# Mutants of a nanobody designed against a DUF520 family protein

The target was a DUF520 family protein from the Terrabacteria group.

Target sequence: MADSGFDVVSKINQTELDNAINQCSRELETRFDFKNTGINISKSEEKITITSETEERAKAVLEVFKEKLVRRSVSLKSIEVGKP

Starting nanobody, numbered sequentially along the chain: QVQLQESGGGLVQAGGSLRLSCAASAALSSFERMGWYRQAPGKERAAAAAAGGEPLGPAADSVKGRFTISRDNAKNTVYLQMNSLKPEDTAVYYCAAQLRGYPFVIYWGQGTQVTVSS

This is the structural model for those sequences.
């Protein structure tokens, strides 16, 4: 089975996207419920790809990422989230 | 903001050599692992060379001994030296780097096309 995941595309300030990704990675590293779940956050230009061993885990990572975006005052209306 | 930009791809005859460059927008010390990956149409992306640890995916079977990764820290640039090129090396070549201190974060370049003619 292929990994499950989401693509996030945004044309906003790429530095803020990078900061949100890094904050998300920091939180996931410390959380016991994400240990050994095959998390990968990849970025190429304006596209961020979030994958994990299951769609449910990938959704959880996406929600953490969205939280970091909100805390950095990035409107969730300014991003486009693709289907798995 | 981290960006990787590949260059140096092109058309080369079988048996020839080519050197790819990957310019990073940050010091190379910012990355834990760096590598070159390739993807031919209809195939999965596979590692062509890696430094700093295990590759970020399956290794390409037929490149062993022919491809060498190197770096120039002063220029924030990583190189892939490809020798004894074969038509099956035809692919888009990508540079990728794992951010130090952030084990889940990987940056990818846009890729550069390498075409090896017989």
């Amino acid at each position: 089975m292929a990994d499950s995941g989401f693509d996030v595309v945004s044309k906003i300030n790429q530095t803020e996207l990078d900061n949100a990704i890094n904050q998300c990675s920091r939180e996931l590293e410390t959380r016991f419920d994400f240990k050994n779940t095959g998390i990968n956050i990849s970025k190429s230009e304006e596209k961020i790809t979030i994958t994990s061993e299951t769609e449910e885990r990938a959704k959880a990572v996406l929600e953490v990422f969205k939280e970091k975006l909100v805390r950095r005052s990035v409107s969730l209306k300014s991003i486009e989230v693709g289907k798995p | 903001q981290v960006q990787l930009q590949e260059s140096g791809g092109g058309l080369v005859q079988a048996g020839g050599s080519l050197r790819l460059s990957c310019a990073a927008s940050a010091a190379l010390s910012s990355f834990e692992r760096m590598g070159w990956y390739r993807q031919a149409p209809g195939k999965e992306r596979a590692a062509a060379a890696a430094a700093g640890g295990e590759p970020l995916g399956p290794a390409a079977d037929s490149v062993k001994g022919r491809f060498t990764i190197s770096r120039d820290n002063a220029k924030n640039t990583v190189y892939l030296q490809m020798n004894s090129l074969k038509p099956e090396d035809t692919a888009v070549y990508y540079c990728a780097a794992q951010l130090r201190g952030y084990p889940f974060v990987i940056y990818w370049g846009q890729g550069t096309q390498v075409t090896v003619s017989s």

All structures and effects reported here were computed, and none was measured.

## G101->Y and Y102->P

With G101->Y and Y102->P in CDR3, the complex was predicted to be about as tightly bound. Y101 packed against target R26, which glycine had only grazed. Proline kept the tyrosine's packing on target N22 and S25 but lost its hydrogen bond to R26. Gains and losses may have cancelled, and the starting sequence remained the working design.

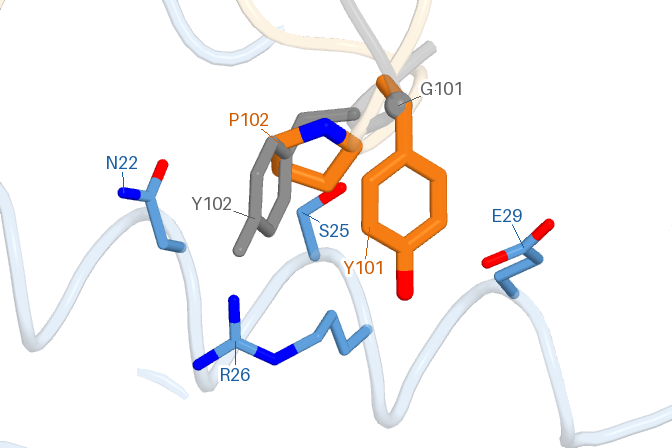
G101->Y and Y102->P near target N22, S25, R26 and E29, with old side chains gray, new ones orange and target residues blue. Dashes in these pictures mark polar contacts in a single prediction; only those that persist from model to model count as bonds in the text.

## R33->K and F104->G

R33->K with F104->G seemed to diminish predicted affinity sharply, leaving no reliable binding mode. R33, in CDR1, had made no lasting contact. F104 had rested on target L28, E29 and I39 and bonded backbone to backbone with I41. Glycine cannot cover that largely nonpolar patch, making it the likelier cause.

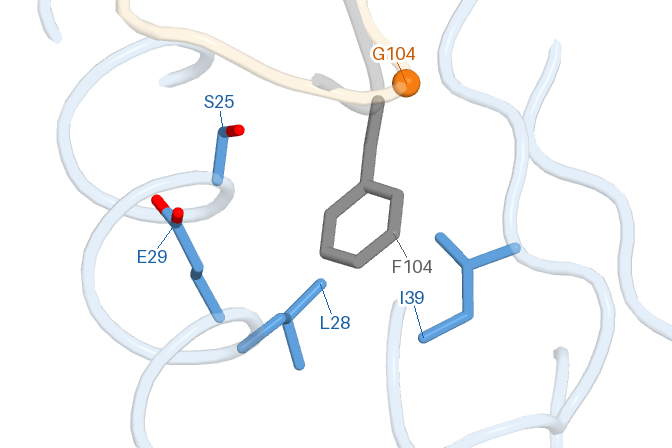
F104->G, overlaid on the earlier pose, with target S25, L28, E29 and I39.

## L99->I and Y102->E

L99->I with Y102->E was predicted to weaken binding greatly, and the mutant could not be placed with confidence. Binder L99 had only brushed target N22, whereas Y102 had lain along N22, S25 and R26. Glutamate might have paired with R26, but its charge may have been costly to bury.

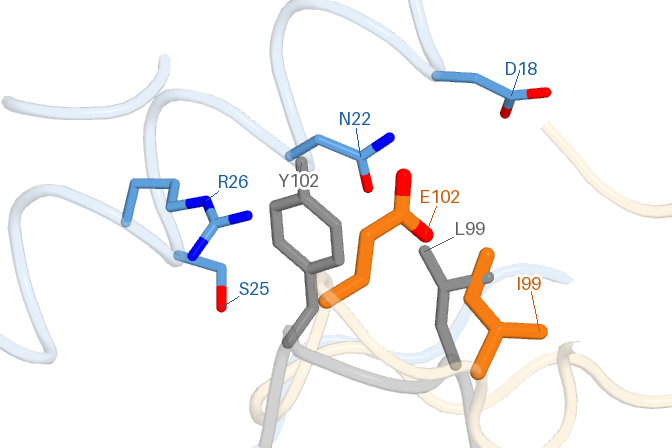
L99->I and Y102->E, overlaid on the earlier pose, with target D18, N22, S25 and R26.

## I106->M and Y107->H

I106->M with Y107->H left the modelled hold on the target far looser and the pose uncertain. The I106 backbone had paired with target strand residues I41 and K43, which methionine could in principle also do. Y107 had hydrogen-bonded to target D18 and packed on D18 and K43, a span perhaps too long for histidine.

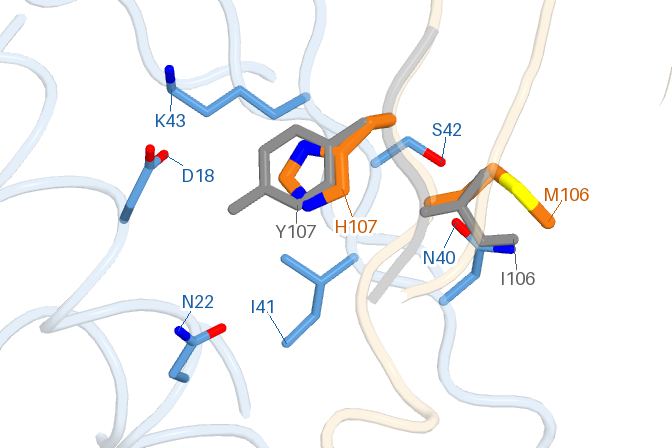
I106->M and Y107->H, overlaid on the earlier pose, with target D18, N22 and N40 to K43.

## F104->L and I106->Y

The mutant carrying F104->L and I106->Y was predicted to bind better and became the working design. Leucine kept the contacts of F104, suggesting that this patch did not need an aromatic ring. Y106 preserved the strand pairing and added packing on target N40, while framework W108 gained a backbone hydrogen bond to target S44. The benefit could not be assigned to either mutation alone.

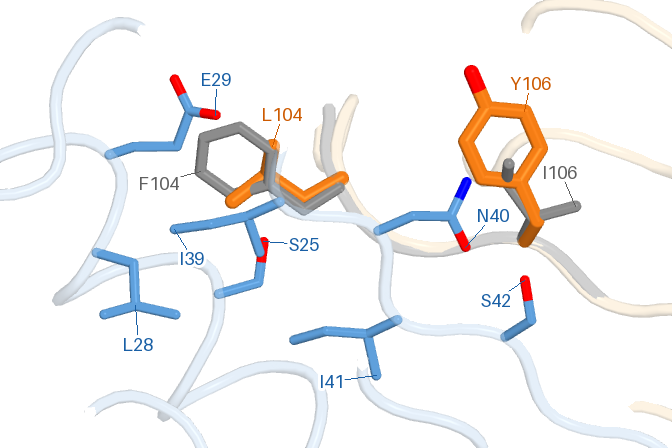
F104->L and I106->Y with target S25, L28, E29 and I39 to S42.

## P103->E and V105->L

The mutant with P103->E and V105->L was expected to bind far less tightly and had no dependable pose. Binder P103 had packed on target E29, so glutamate would have brought like charges together. V105 had sat against target I21, where leucine may have been too large.

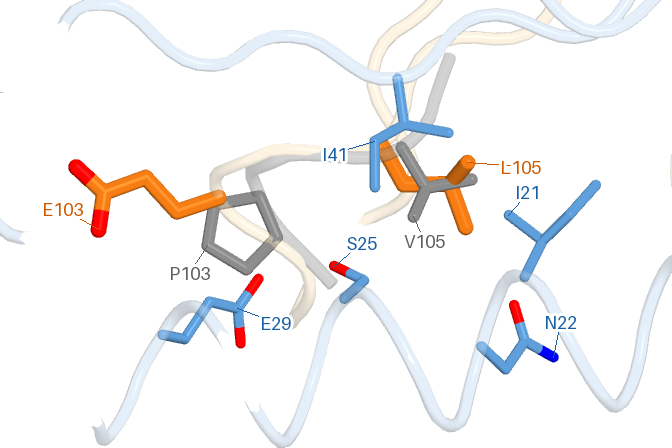
P103->E and V105->L with target I21, N22, S25, E29 and I41.

## Y102->V and P103->R

With Y102->V and P103->R, the modelled complex seemed more tightly bound, and both were carried forward. Valine still touched target N22 but gave up the hydrogen bond to R26. R103 kept the packing on target E29 and added hydrogen bonds involving backbone atoms with S25 and E29. Its positive charge plausibly suited that acidic neighbour.

Binder L104 also gained packing and a backbone hydrogen bond with target S25, and V105 reached I41, suggesting a more closely seated loop. Hydrogen bonds from Y107 to target D18 and from W108 to S44 were lost.

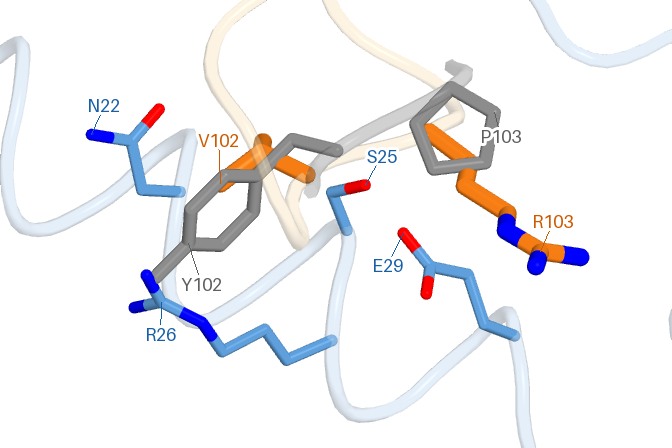
Y102->V and P103->R with target N22, S25, R26 and E29.

## E54->D and L99->F

E54->D with L99->F seemed to cut predicted affinity severely, with no credible pose remaining. E54, in CDR2, had no persistent target contact, and L99 only skimmed target N22. These contacts did not explain the loss, although a ring at 99 might have disturbed the shape of CDR3.

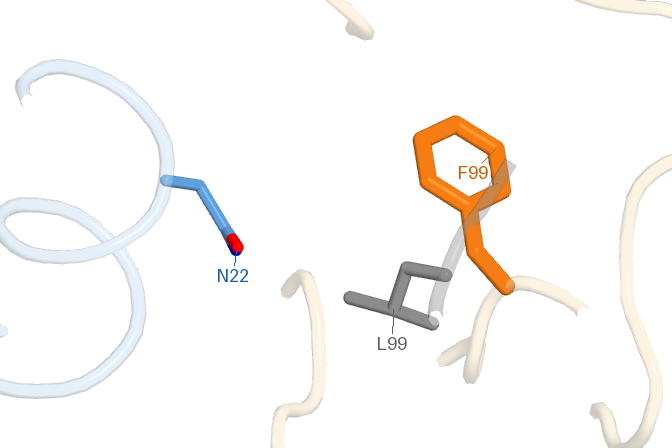
L99->F beside target N22.

## G101->K and V105->I

G101->K with V105->I was predicted to weaken binding markedly and gave no trustworthy placement. Binder G101 had lain at the fringe of target R26 and E29, while V105 fitted against I21 and I41. As with leucine earlier, a larger residue at 105 may have crowded the site, though the lysine could also have been responsible.

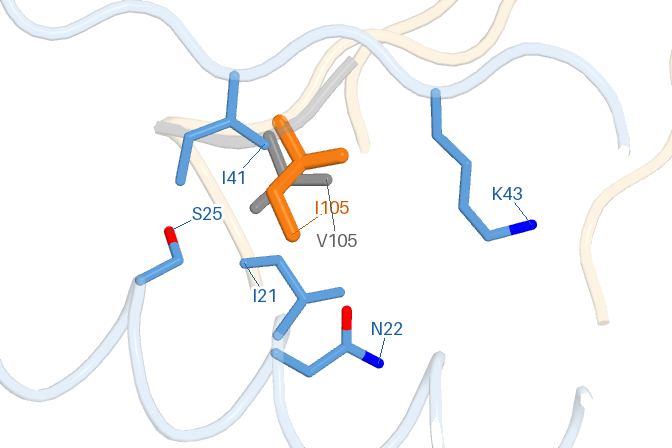
V105->I with target I21, N22, S25, I41 and K43.

## Y106->F and Y107->I

Y106->F with Y107->I left the predicted hold much looser and the binding mode unresolved. Binder Y106 now engaged the target strand through its backbone, which phenylalanine shares. Y107 had packed on target D18, I21 and K43 and hydrogen-bonded to N22. Isoleucine offers neither its ring nor its hydroxyl, probably the greater loss.

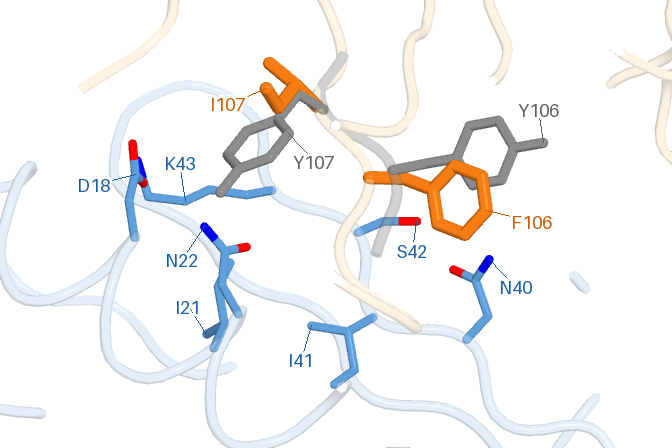
Y106->F and Y107->I, overlaid on the earlier pose, with target D18, I21, N22 and N40 to K43.

## R103->K and Y106->Q

The mutant with R103->K and Y106->Q was predicted to bind about as well as the working design, which was retained. Lysine kept the positive charge and the contacts with target E29, though not the bond to S25. Glutamine maintained the backbone pairing with target I41 and K43, so a ring at 106 appeared dispensable. Binder W108 lost its packing on target S42.

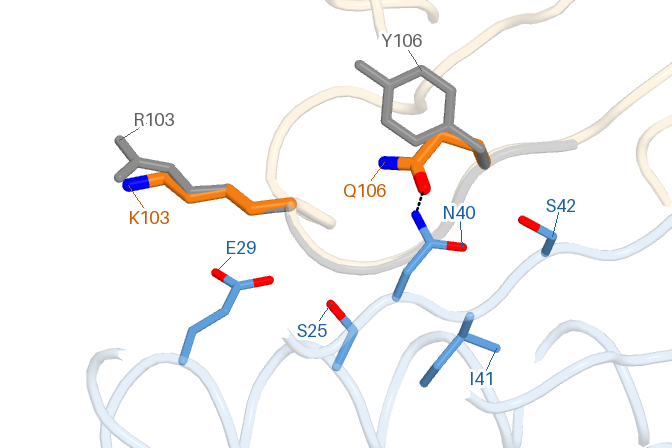
R103->K and Y106->Q with target S25, E29 and N40 to S42.

## R103->N and Y106->G

The mutant with R103->N and Y106->G was expected to bind much more weakly and lacked a convincing pose. Asparagine shortened the side chain beside target E29 and removed its charge. Glycine, which favors strands poorly, may have loosened the pairing with target I41 and K43.

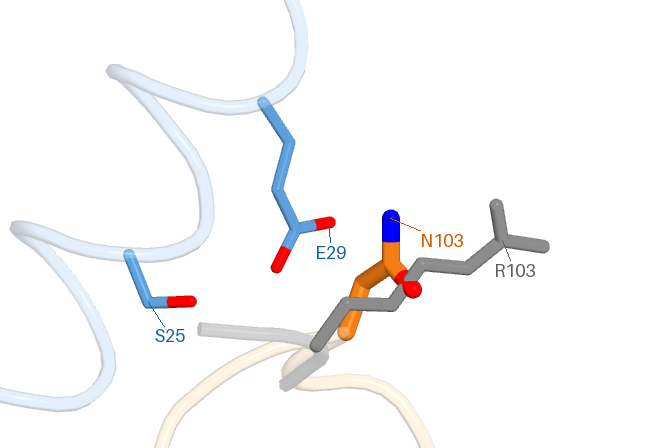
R103->N, overlaid on the earlier pose, with target S25 and E29.

## L56->S and Y106->L

With L56->S and Y106->L, the predicted complex was far more loosely bound and its arrangement uncertain. L56, in CDR2, had made only glancing contact with target N40, and leucine at 106 could in principle still pair with I41 and K43. The contacts offered no clear explanation.

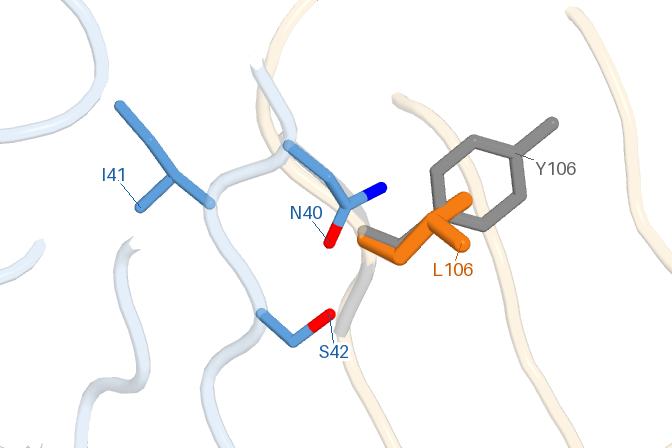
Y106->L, overlaid on the earlier pose, with target N40, I41 and S42.

## L104->I and Y106->S

L104->I with Y106->S seemed to reduce predicted affinity greatly, and no reliable pose emerged. Binder L104 had nestled among target S25, L28, E29 and I39, where isoleucine's branching near the backbone may have fitted poorly. Serine might also have given the paired strand less support than tyrosine.

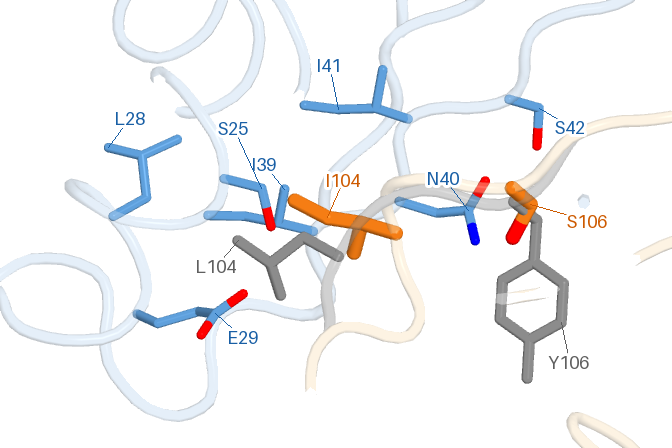
L104->I and Y106->S, overlaid on the earlier pose, with target S25, L28, E29 and I39 to S42.

## E54->D and Y106->W

E54->D with Y106->W was predicted to strengthen binding, and this mutant became the working design. Binder D54, like E54, made no lasting contact, and W106 kept the same backbone pairing with target I41 and K43. The contacts therefore did not explain the gain. Tryptophan may have steadied the strand, but it was never tested alone.

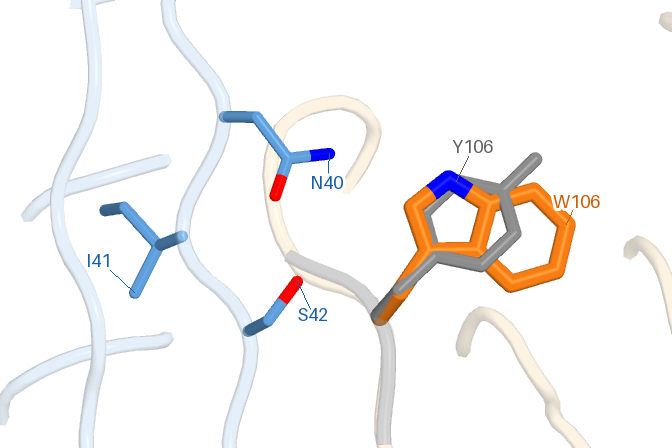
Y106->W with target N40, I41 and S42.

## L99->D and Y107->F

L99->D with Y107->F left the modelled hold far looser, without a dependable pose, and was not kept. Aspartate put a charge at the edge of target N22. Phenylalanine retained a ring for target D18, I21 and K43 but lacked the hydroxyl that had presumably bonded to N22. Either change could have been responsible.

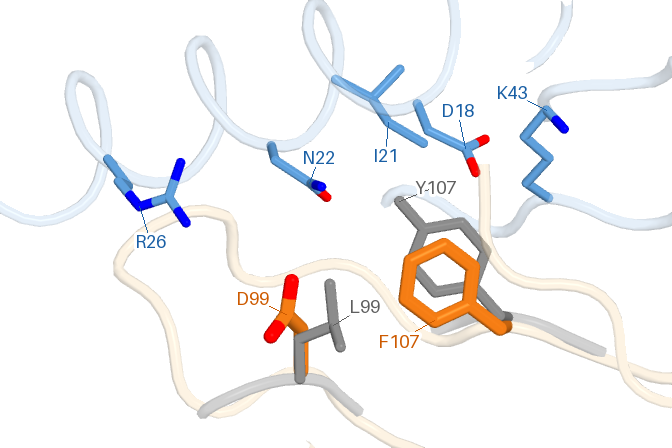
L99->D and Y107->F, overlaid on the earlier pose, with target D18, I21, N22, R26 and K43.

## What the predictions favored

The best design combined E54->D, Y102->V, P103->R, F104->L and I106->W. It had a confidently modelled interface and was predicted to bind far better than the starting nanobody.

Final sequence: QVQLQESGGGLVQAGGSLRLSCAASAALSSFERMGWYRQAPGKERAAAAAAGGDPLGPAADSVKGRFTISRDNAKNTVYLQMNSLKPEDTAVYYCAAQLRGVRLVWYWGQGTQVTVSS

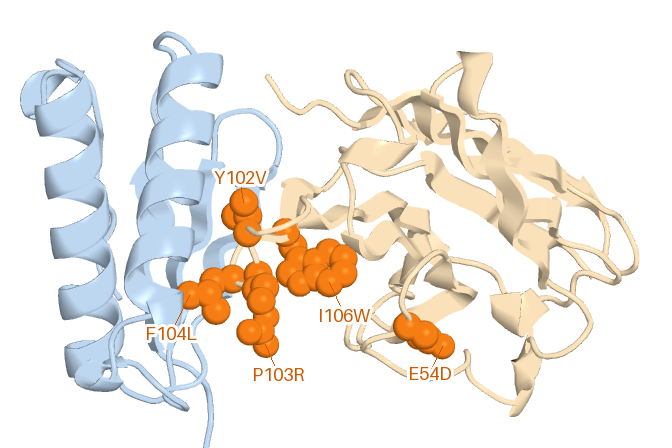
The final complex, with the target pale blue, the binder pale orange and side chains that differ from the start as orange spheres.

The predictions favored a binder that paired with the target's strand and packed against the adjacent helix. Binder positions 104, 106 and 108 made backbone hydrogen bonds to target I41 and K43. Outside CDR3, binder V2, W108 and Q110 hydrogen-bonded to target D18, S42 and E45, respectively.

The preferred side chains were arginine or lysine at 103 beside target E29, leucine or phenylalanine at 104 against L28 and I39, a compact valine at 105 against I21 and I41, and tyrosine at 107 near D18 and N22. Valine sufficed at 102. Position 106 accepted isoleucine, tyrosine, glutamine and tryptophan, the last in the best design.

The predictions argued against glutamate at 102 or 103, glycine or isoleucine at 104, enlarging V105, and replacing L99 or Y107. Several substitutions at 106, including glycine and serine, also occurred in mutants with poor predicted binding. Because every mutant carried paired mutations, these preferences for individual residues remained inferences.